The target is a GNAT family N-acetyltransferase from Pseudomonadota. Its site combines a helical surface rich in charged side chains with a set of strands that offer backbone hydrogen bonds and nonpolar packing.

Target sequence: MAVRTLLAADLEQASRICMAAFMGSVADSLTPVGIETFSRIASVEGFRTRMSHDNLMLVFEQQDRIVGVAELKEGRHVAMLFVDPAAQQQGIGKALMAAMIDHARVDVLSVSASLSSVPAYERYGFACAGEAAESSGLRYQPMNMQLMARP

The starting design is a helical minibinder of 73 residues: QLEELIKKLSESDEDLLIFLFRIIREARRNRGGGGSRRRRRRRARQDVRALANFAGARPEDEQIMFQILDMLM

This is the structural model for those sequences.
Amino acid sequence: MAVRTLLAADLEQASRICMAAFMGSVADSLTPVGIETFSRIASVEGFRTRMSHDNLMLVFEQQDRIVGVAELKEGRHVAMLFVDPAAQQQGIGKALMAAMIDHARVDVLSVSASLSSVPAYERYGFACAGEAAESSGLRYQPMNMQLMARP
Amino acid sequence: QLEELIKKLSESDEDLLIFLFRIIREARRNRGGGGSRRRRRRRARQDVRALANFAGARPEDEQIMFQILDMLM
Repeated sequence: MAVRTLLAADLEQASRICMAAFMGSVADSLTPVGIETFSRIASVEGFRTRMSHDNLMLVFEQQDRIVGVAELKEGRHVAMLFVDPAAQQQGIGKALMAAMIDHARVDVLSVSASLSSVPAYERYGFACAGEAAESSGLRYQPMNMQLMARP
Repeated sequence: QLEELIKKLSESDEDLLIFLFRIIREARRNRGGGGSRRRRRRRARQDVRALANFAGARPEDEQIMFQILDMLM
């Protein structure tokens, strides 16, 4: 099994995966403010609210369990890409990214990458776009990826 | 008016509205400090710009965020 659309029944699992990945690997944002901010974004209610807008939400399902979560805002901005820490190094992030690219509606995708994830996004084809910054307790590196035109 | 702007932003991206009000609340809390009103406004505008950049906000939504900030500061 692979990538599919996130369903309302997935919300608690999706939230848990995002929180586990954040707590395990986004060290620069593990402050009370940063944790609060991300918890709102990755909460069940946060996901539910964004499901009612132009946000493509994807999960990677493995053996009836969700192990990856991705979100593409308005076909242009990667809002989330998280893989269960226990399921890393199996190409799950790459598969989710490929699915988001297939649904892109722009020539340039953007992401606000956690500092620890910059190398992974570079491997996907993103390049840093300006300097690292901080918003609402979350440190990030703006990055862009030029998508190739198809005949 | 303010209510219309809040409604428009919440219909587009509710997280932007929530975090925008956090920025405004923090800026207003510092009124009694030693800093000038102009400096507090400048910092708040920088924070709003960073929020819009982080969230991948549309230019239209960023302008609404600044309008709300200006009305409440």

The binder's second helix lies against the target's helical surface, while its third helix and the following loop meet the strands. All structures and binding effects described here come from computation, not experiment. Each trial mutates the best design so far, called the template, and mutations are carried forward only when they improve on it.

Trial 1 makes Arg22→Ser in the second helix. The arginine forms a salt bridge with target Glu36 and a hydrogen bond to Thr37, but lies near the like-charged Arg40. The variant is predicted to behave as a binder equivalent to the template. Serine hydrogen-bonds to Glu36, and binder Arg25 takes over the salt bridge, so gains and losses across the interface probably cancel.

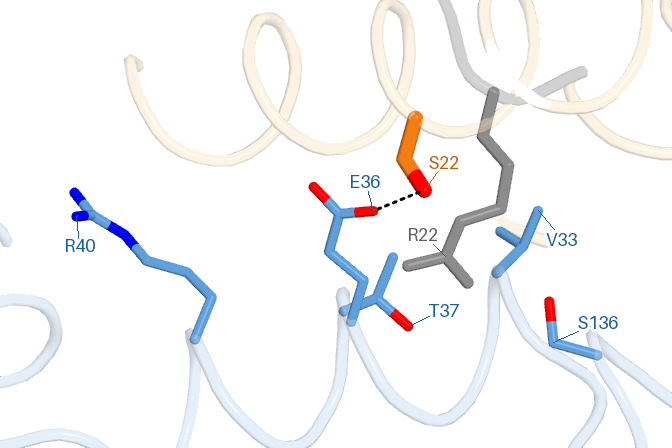
Arg22→Ser, with the old side chain gray, the new one orange, and target residues, including Glu36, Thr37 and Arg40, blue. Each close-up shows one of several predicted models, with close polar atoms joined by dashes; the text counts only contacts that most of the models share.

Trial 2 makes Ala50→Asn in the third helix, where alanine has a backbone hydrogen bond to target Tyr140. Grafting this mutation onto the template improves its modelled grip, and Asn50 is carried forward. Asparagine keeps that bond and adds one to the backbone of target Glu134, while binder Asn53 and Phe54 gain backbone bonds to target Ser112 and His77, respectively. A short amide suits exposed backbone and seems to seat the helix better against the strands.

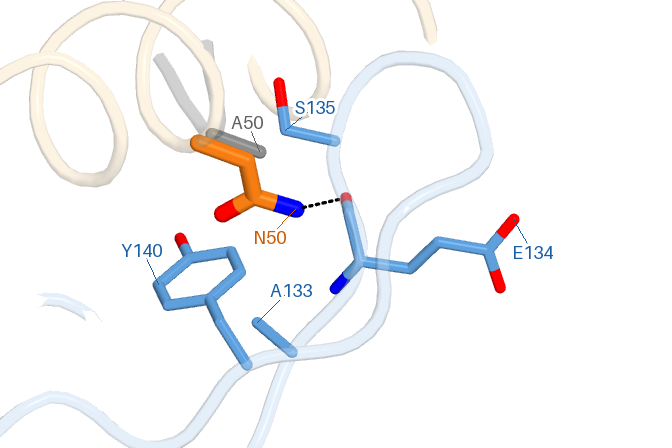
Ala50→Asn beside target Ala133, Glu134, Ser135 and Tyr140.

Trial 3 combines Phe54→Tyr and Gly56→Gln. The phenylalanine, in the third helix, nestles against target Ser112, Ser135, Leu138 and Tyr140; the glycine, in the next loop, has a backbone hydrogen bond to target Arg76. Predicted affinity is greatly reduced, and no reliable bound arrangement emerges. An added hydroxyl may be hard to bury, or the loop may need glycine's conformational freedom, but the two effects cannot be separated here.

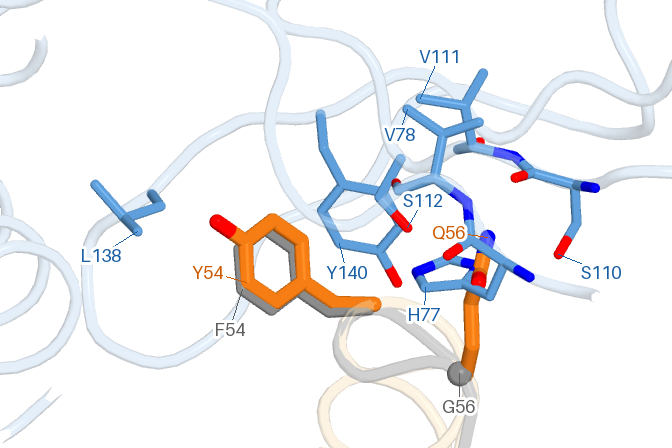
Phe54→Tyr and Gly56→Gln overlaid on the template's pose, near target His77, Ser112, Leu138 and Tyr140.

Trial 4 makes Asp15→Gly in the second helix, where aspartate forms a salt bridge with target Arg50. In the model, the variant binds about as well as the template. Glycine makes no lasting contact, which suggests that this salt bridge contributes little, as is common for ion pairs exposed to water.

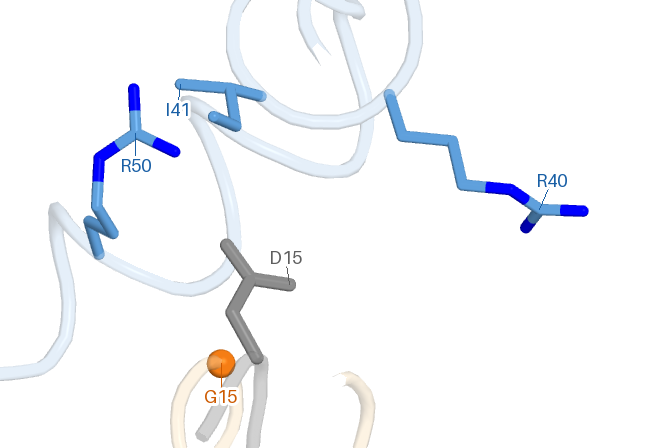
Asp15→Gly near target Arg40, Ile41 and Arg50.

Trial 5 pairs Asp15→Lys with Asn50→His, replacing the partners of target Arg50 and the Glu134 backbone. Together they greatly loosen the template's predicted grip, and the binder cannot be placed with confidence. Lysine may repel the arginine, and histidine's ring may fit poorly where the amide sat. Either or both could be responsible.

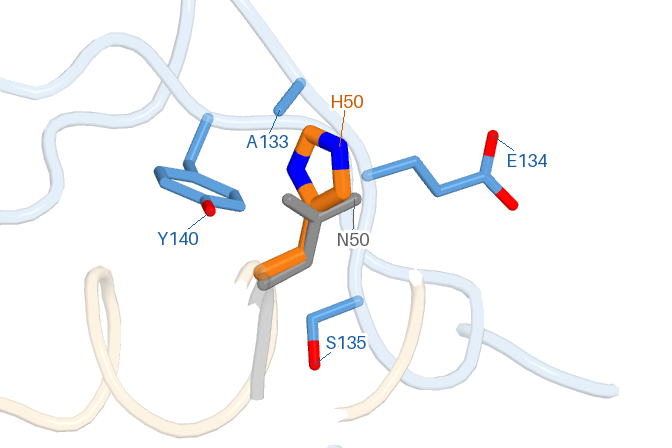
Asn50→His overlaid on the template's pose, near target Glu134 and Tyr140.

Trial 6 combines Glu14→Ser with Asn50→Phe. Glu14, in the second helix, rests on target Thr49, and Asn50 bonds to target Glu134 and Tyr140. Computed affinity falls sharply. Serine only grazes the target, while phenylalanine trades the Glu134 hydrogen bond for packing against the strands. The binder shifts, and its Phe54 loses contact with target Ser135 and Leu138, both now touched by the new ring. The rings may be competing for one surface, although the serine could share the blame.

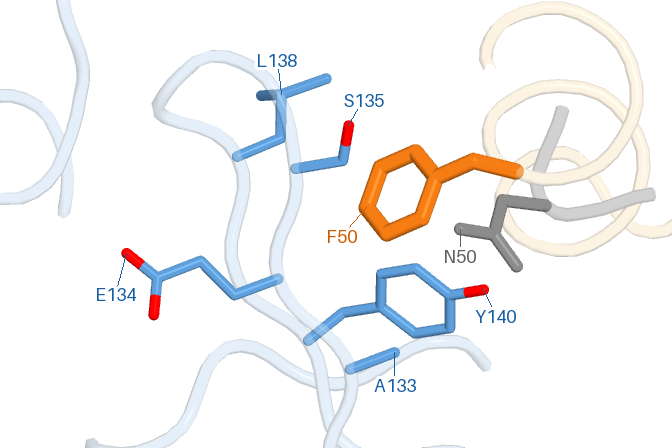
Asn50→Phe among target Ala133, Glu134, Ser135, Leu138 and Tyr140.

Trial 7 makes Leu2→Ile in the first helix and Arg28→Gln in the second. Neither original residue has a persistent target contact. The variant is expected to match the template as a binder. The replacements also stay clear of the target, which probably explains their neutrality.

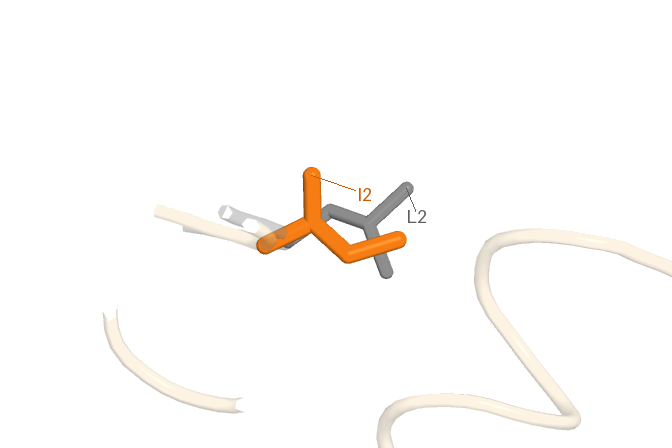
Leu2→Ile, with no target residue near enough to be drawn.

Trial 8 makes Phe54→Ile alone, replacing the ring that lies against target Ser112, Ser135, Leu138 and Tyr140. This mutation severely weakens the template's modelled hold, leaving no dependable binding pose. Hydrophobicity alone is apparently insufficient: a shorter, β-branched side chain probably cannot reproduce the fit of a flat phenyl ring.

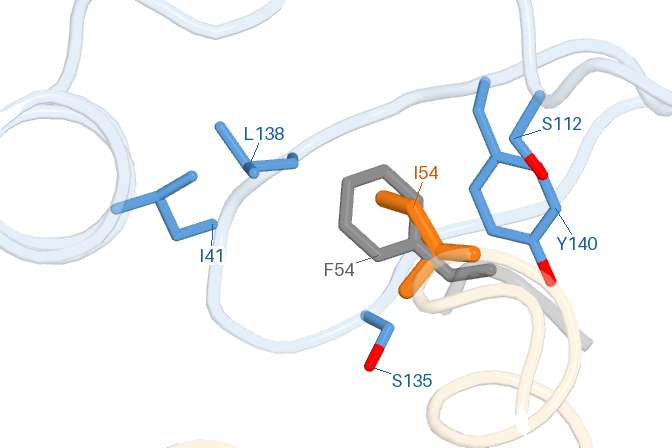
Phe54→Ile among target Ile41, Ser112, Ser135, Leu138 and Tyr140.

Trial 9 introduces Ile18→Trp and Arg22→Tyr in the second helix, where isoleucine touches target Arg40 and arginine pairs with target Glu36. Predicted affinity is reduced. Tryptophan still lies against Arg40, but tyrosine gives up the salt bridge and merely brushes target Val33 and Ser136. Since serine is tolerated at position 22, added bulk at one or both positions is a likelier cause than loss of the arginine alone.

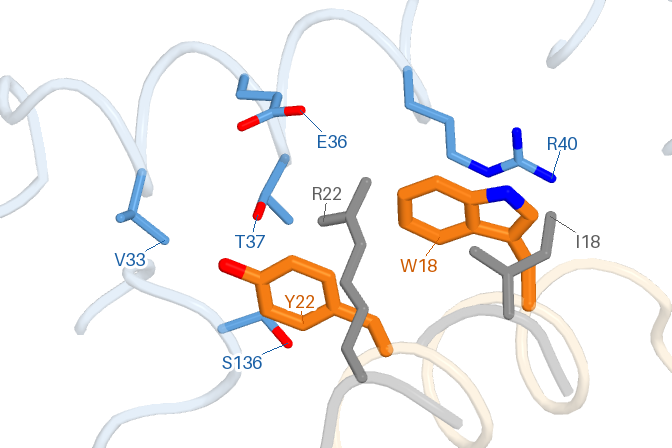
Ile18→Trp and Arg22→Tyr near target Val33, Glu36, Arg40 and Ser136.

Trial 10 lengthens two side chains by a methylene group each, with Asp15→Glu and Asn53→Gln. The aspartate pairs with target Arg50; the asparagine, in the third helix, bonds to target Ser112 and Tyr140. The variant is predicted to be an improved binder and becomes the template. Glu15 keeps the salt bridge and also packs against Arg50, while Gln53 keeps the hydrogen bonds and extends its packing from Tyr140 to target Pro142. Extra reach with unchanged chemistry plausibly helps, though neither mutation can be credited alone.

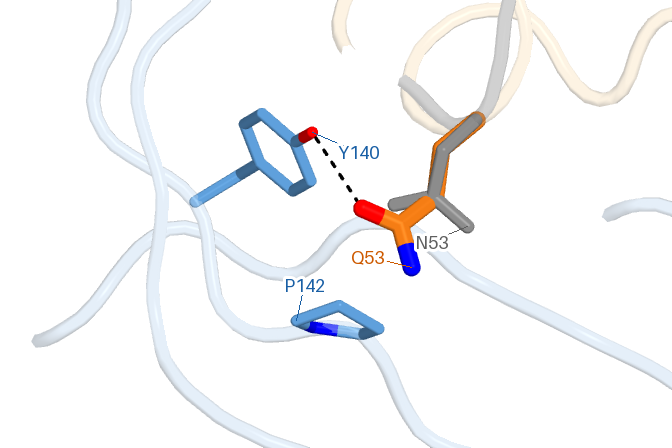
Asn53→Gln beside target Tyr140 and Pro142.

Trial 11 makes Glu3→Ala and Ser12→Arg in the first helix. Glu3 has no regular partner on the target, and Ser12 has a backbone hydrogen bond to target His53. Grafting both onto the template leaves its predicted grip essentially unchanged. Ala3 stays off the interface, and Arg12 retains the backbone bond, which presumably depends little on the side chain.

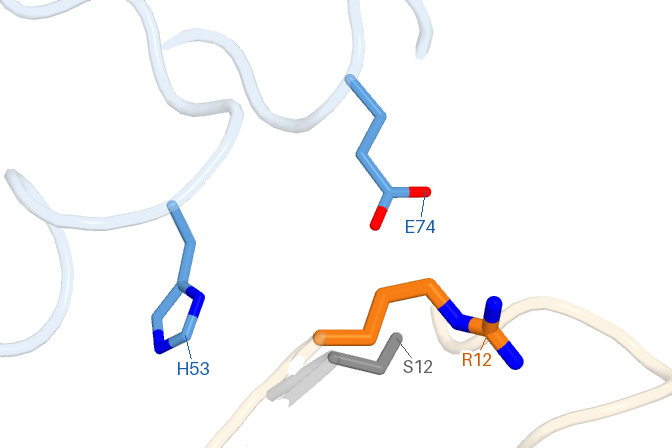
Ser12→Arg near target His53 and Glu74.

Trial 12 makes Arg58→Lys in the loop after the third helix. The arginine packs and pairs with target Glu74, close to the like-charged Arg76. Computed affinity stays about the same. Lysine keeps the salt bridge and avoids Arg76, but loses the packing, and binder Asp61 now approaches the like-charged Glu74. These small effects probably balance.

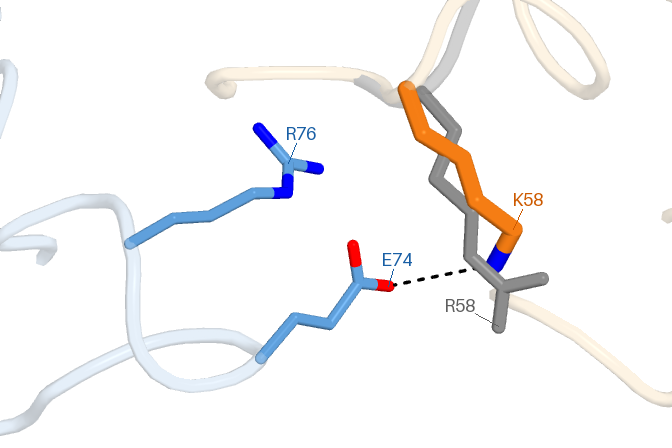
Arg58→Lys beside target Glu74 and Arg76.

Trial 13 combines Ser10→Ala in the first helix with Phe66→Leu in the fourth. The serine skims target His53, and the phenylalanine has no stable target contact. The variant behaves in the model as the template's equal. Ala10 still skims His53 and Leu66 gains no partner, so neither change seems to matter to the interface.

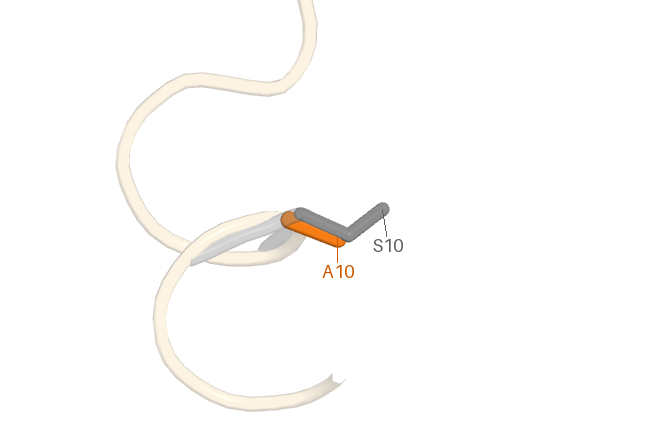
Ser10→Ala, with no target residue within drawing distance.

Trial 14 makes Gly56→Leu at the loop position whose backbone bonds to target Arg76. The mutation drastically loosens the template's predicted grip, and no trustworthy complex results. Glycine can adopt backbone angles unfavorable to other residues, often at the end of a helix, and it fits where a side chain cannot. Either property could explain this result and would also fit the glutamine variant of trial 3.

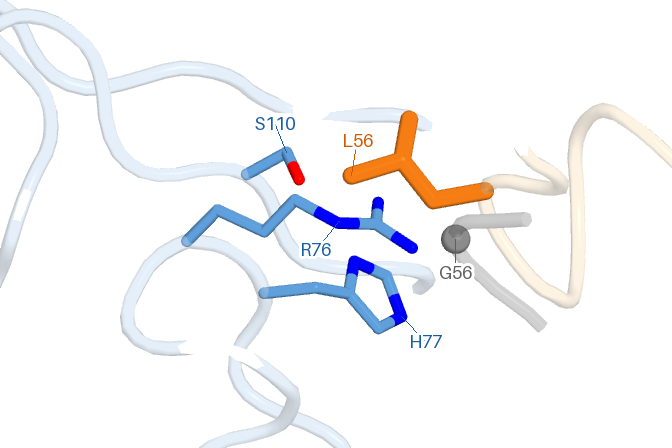
Gly56→Leu near target Arg76, His77 and Ser110.

Trial 15 reverses a charge with Arg22→Glu, at a residue that pairs with target Glu36 and sits near target Arg40. Expected affinity is about unchanged. Glutamate forms a salt bridge with Arg40 instead. Because the target presents both charges here, a side chain of either sign can apparently find a partner.

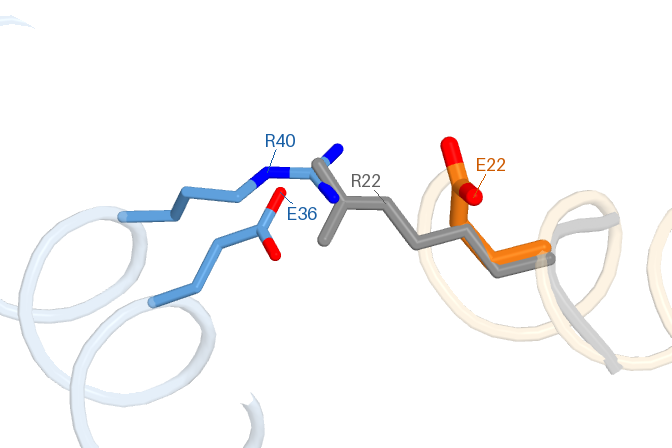
Arg22→Glu beside target Glu36 and Arg40.

Trial 16 pairs Glu3→Ala, outside the interface, with Glu14→Lys, at the residue resting on target Thr49. The variant is modelled as a binder comparable to the template. Lysine makes no sustained contact, and binder Glu15 leaves target Arg50 to lie against Thr49. This rearrangement may compensate, and it again suggests that the Arg50 salt bridge is dispensable.

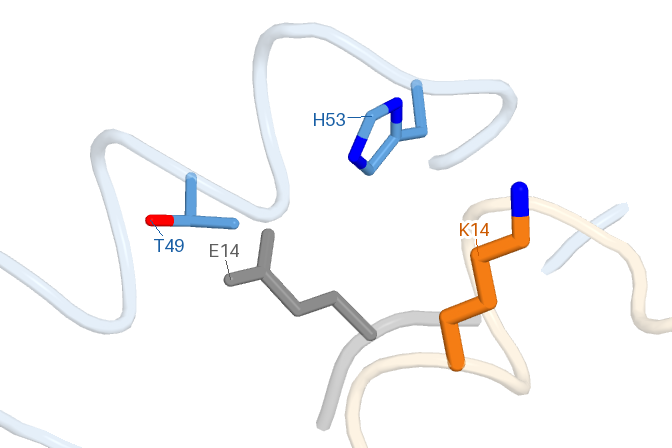
Glu14→Lys near target Thr49 and His53.

Trial 17 combines Ser12→Arg with Gly35→Met. Ser12 bonds through the backbone to target His53, whereas Gly35 lies in a loop with no consistent target contact. Adding both leaves the template's computed grip much as it was. The backbone bond persists, and methionine finds no partner, so the target probably meets nearly the same surface.

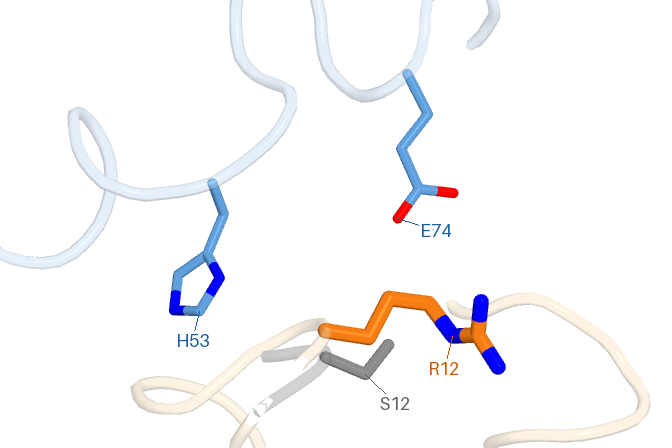
Ser12→Arg with target His53 and Glu74.

Trial 18 joins Ser10→Ala, at the fringe of target His53, with Arg22→Glu, at the partner of target Glu36. Predicted affinity holds about level. Alanine remains a marginal contact, and glutamate again pairs with target Arg40, apparently exchanging one salt bridge for another of similar worth.

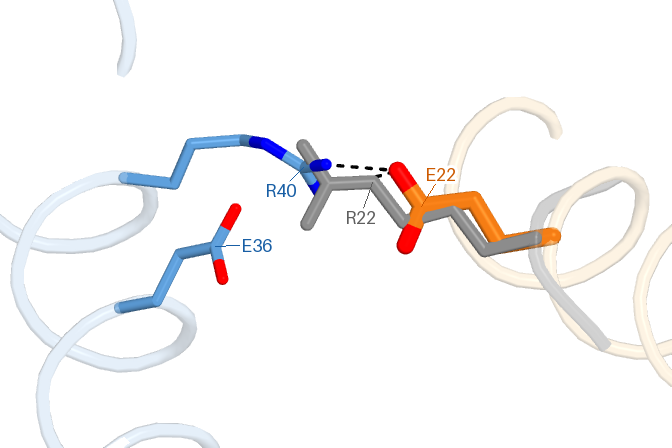
Arg22→Glu with target Glu36 and Arg40.

Trial 19 makes Ser12→Arg and Gly32→Arg. The serine has its backbone bond to target His53, and the loop glycine has no settled contact. The variant is predicted to bind on a par with the template. Arg12 preserves the bond and Arg32 does not engage the target, so the added positive charge seems to go unused.

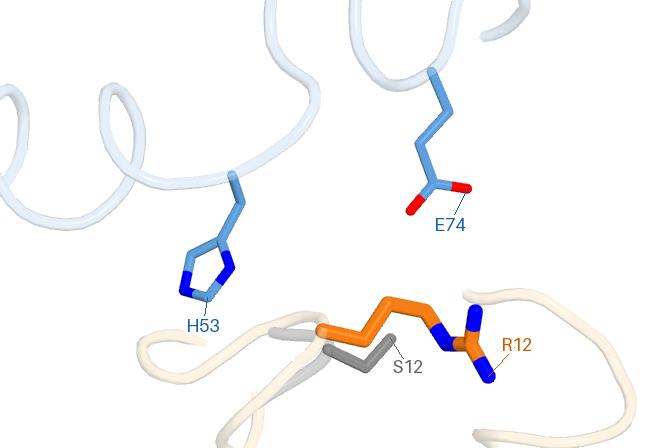
Ser12→Arg alongside target His53 and Glu74.

The best design is therefore the template from trial 10, which carries Asp15→Glu, Ala50→Asn and Asn53→Gln. It is predicted to bind far better than the starting design, and its interface is modelled with confidence.

Final sequence: QLEELIKKLSESDEELLIFLFRIIREARRNRGGGGSRRRRRRRARQDVRNLAQFAGARPEDEQIMFQILDMLM

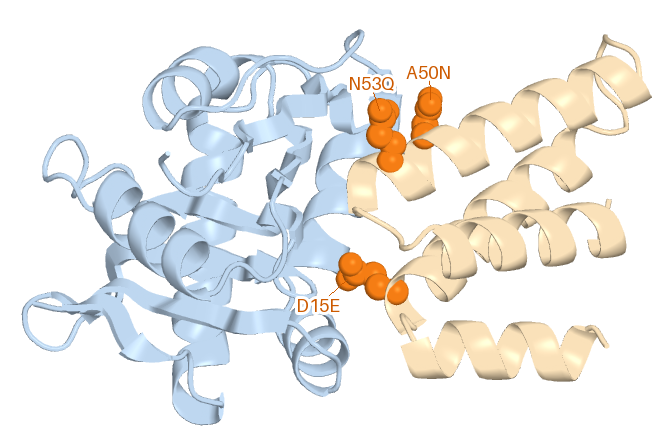
The final complex, with the target pale blue, the binder pale orange, and the mutated side chains Glu15, Asn50 and Gln53 as orange spheres.

For this target, the predictions favor a close fit of the binder's third helix and following loop against the strands. They favor phenylalanine at binder position 54, packed among target Ile41, Ser112, Ser135, Leu138 and Tyr140, and glycine at 56, bonded to target Arg76. At binder position 50 they favor asparagine, whose small amide reaches the backbone of target Glu134. Glutamine at 53, against target Tyr140 and Pro142, and glutamate at 15, against target Arg50, are favored as a pair.

Elsewhere the predictions are more permissive. Binder position 58 accepts arginine or lysine opposite target Glu74, position 22 accepts serine or either charge, and the tested changes in the first helix bring no gain. Binder Phe19 packs against the helical surface and Asp13 pairs with target Lys73, but neither is tested by mutation. The clearest things to avoid are a branched aliphatic residue in place of Phe54 and a bulky one in place of Gly56. Rings at position 50, or at 18 and 22 together, also appear unfavorable, although that evidence comes only from paired mutations.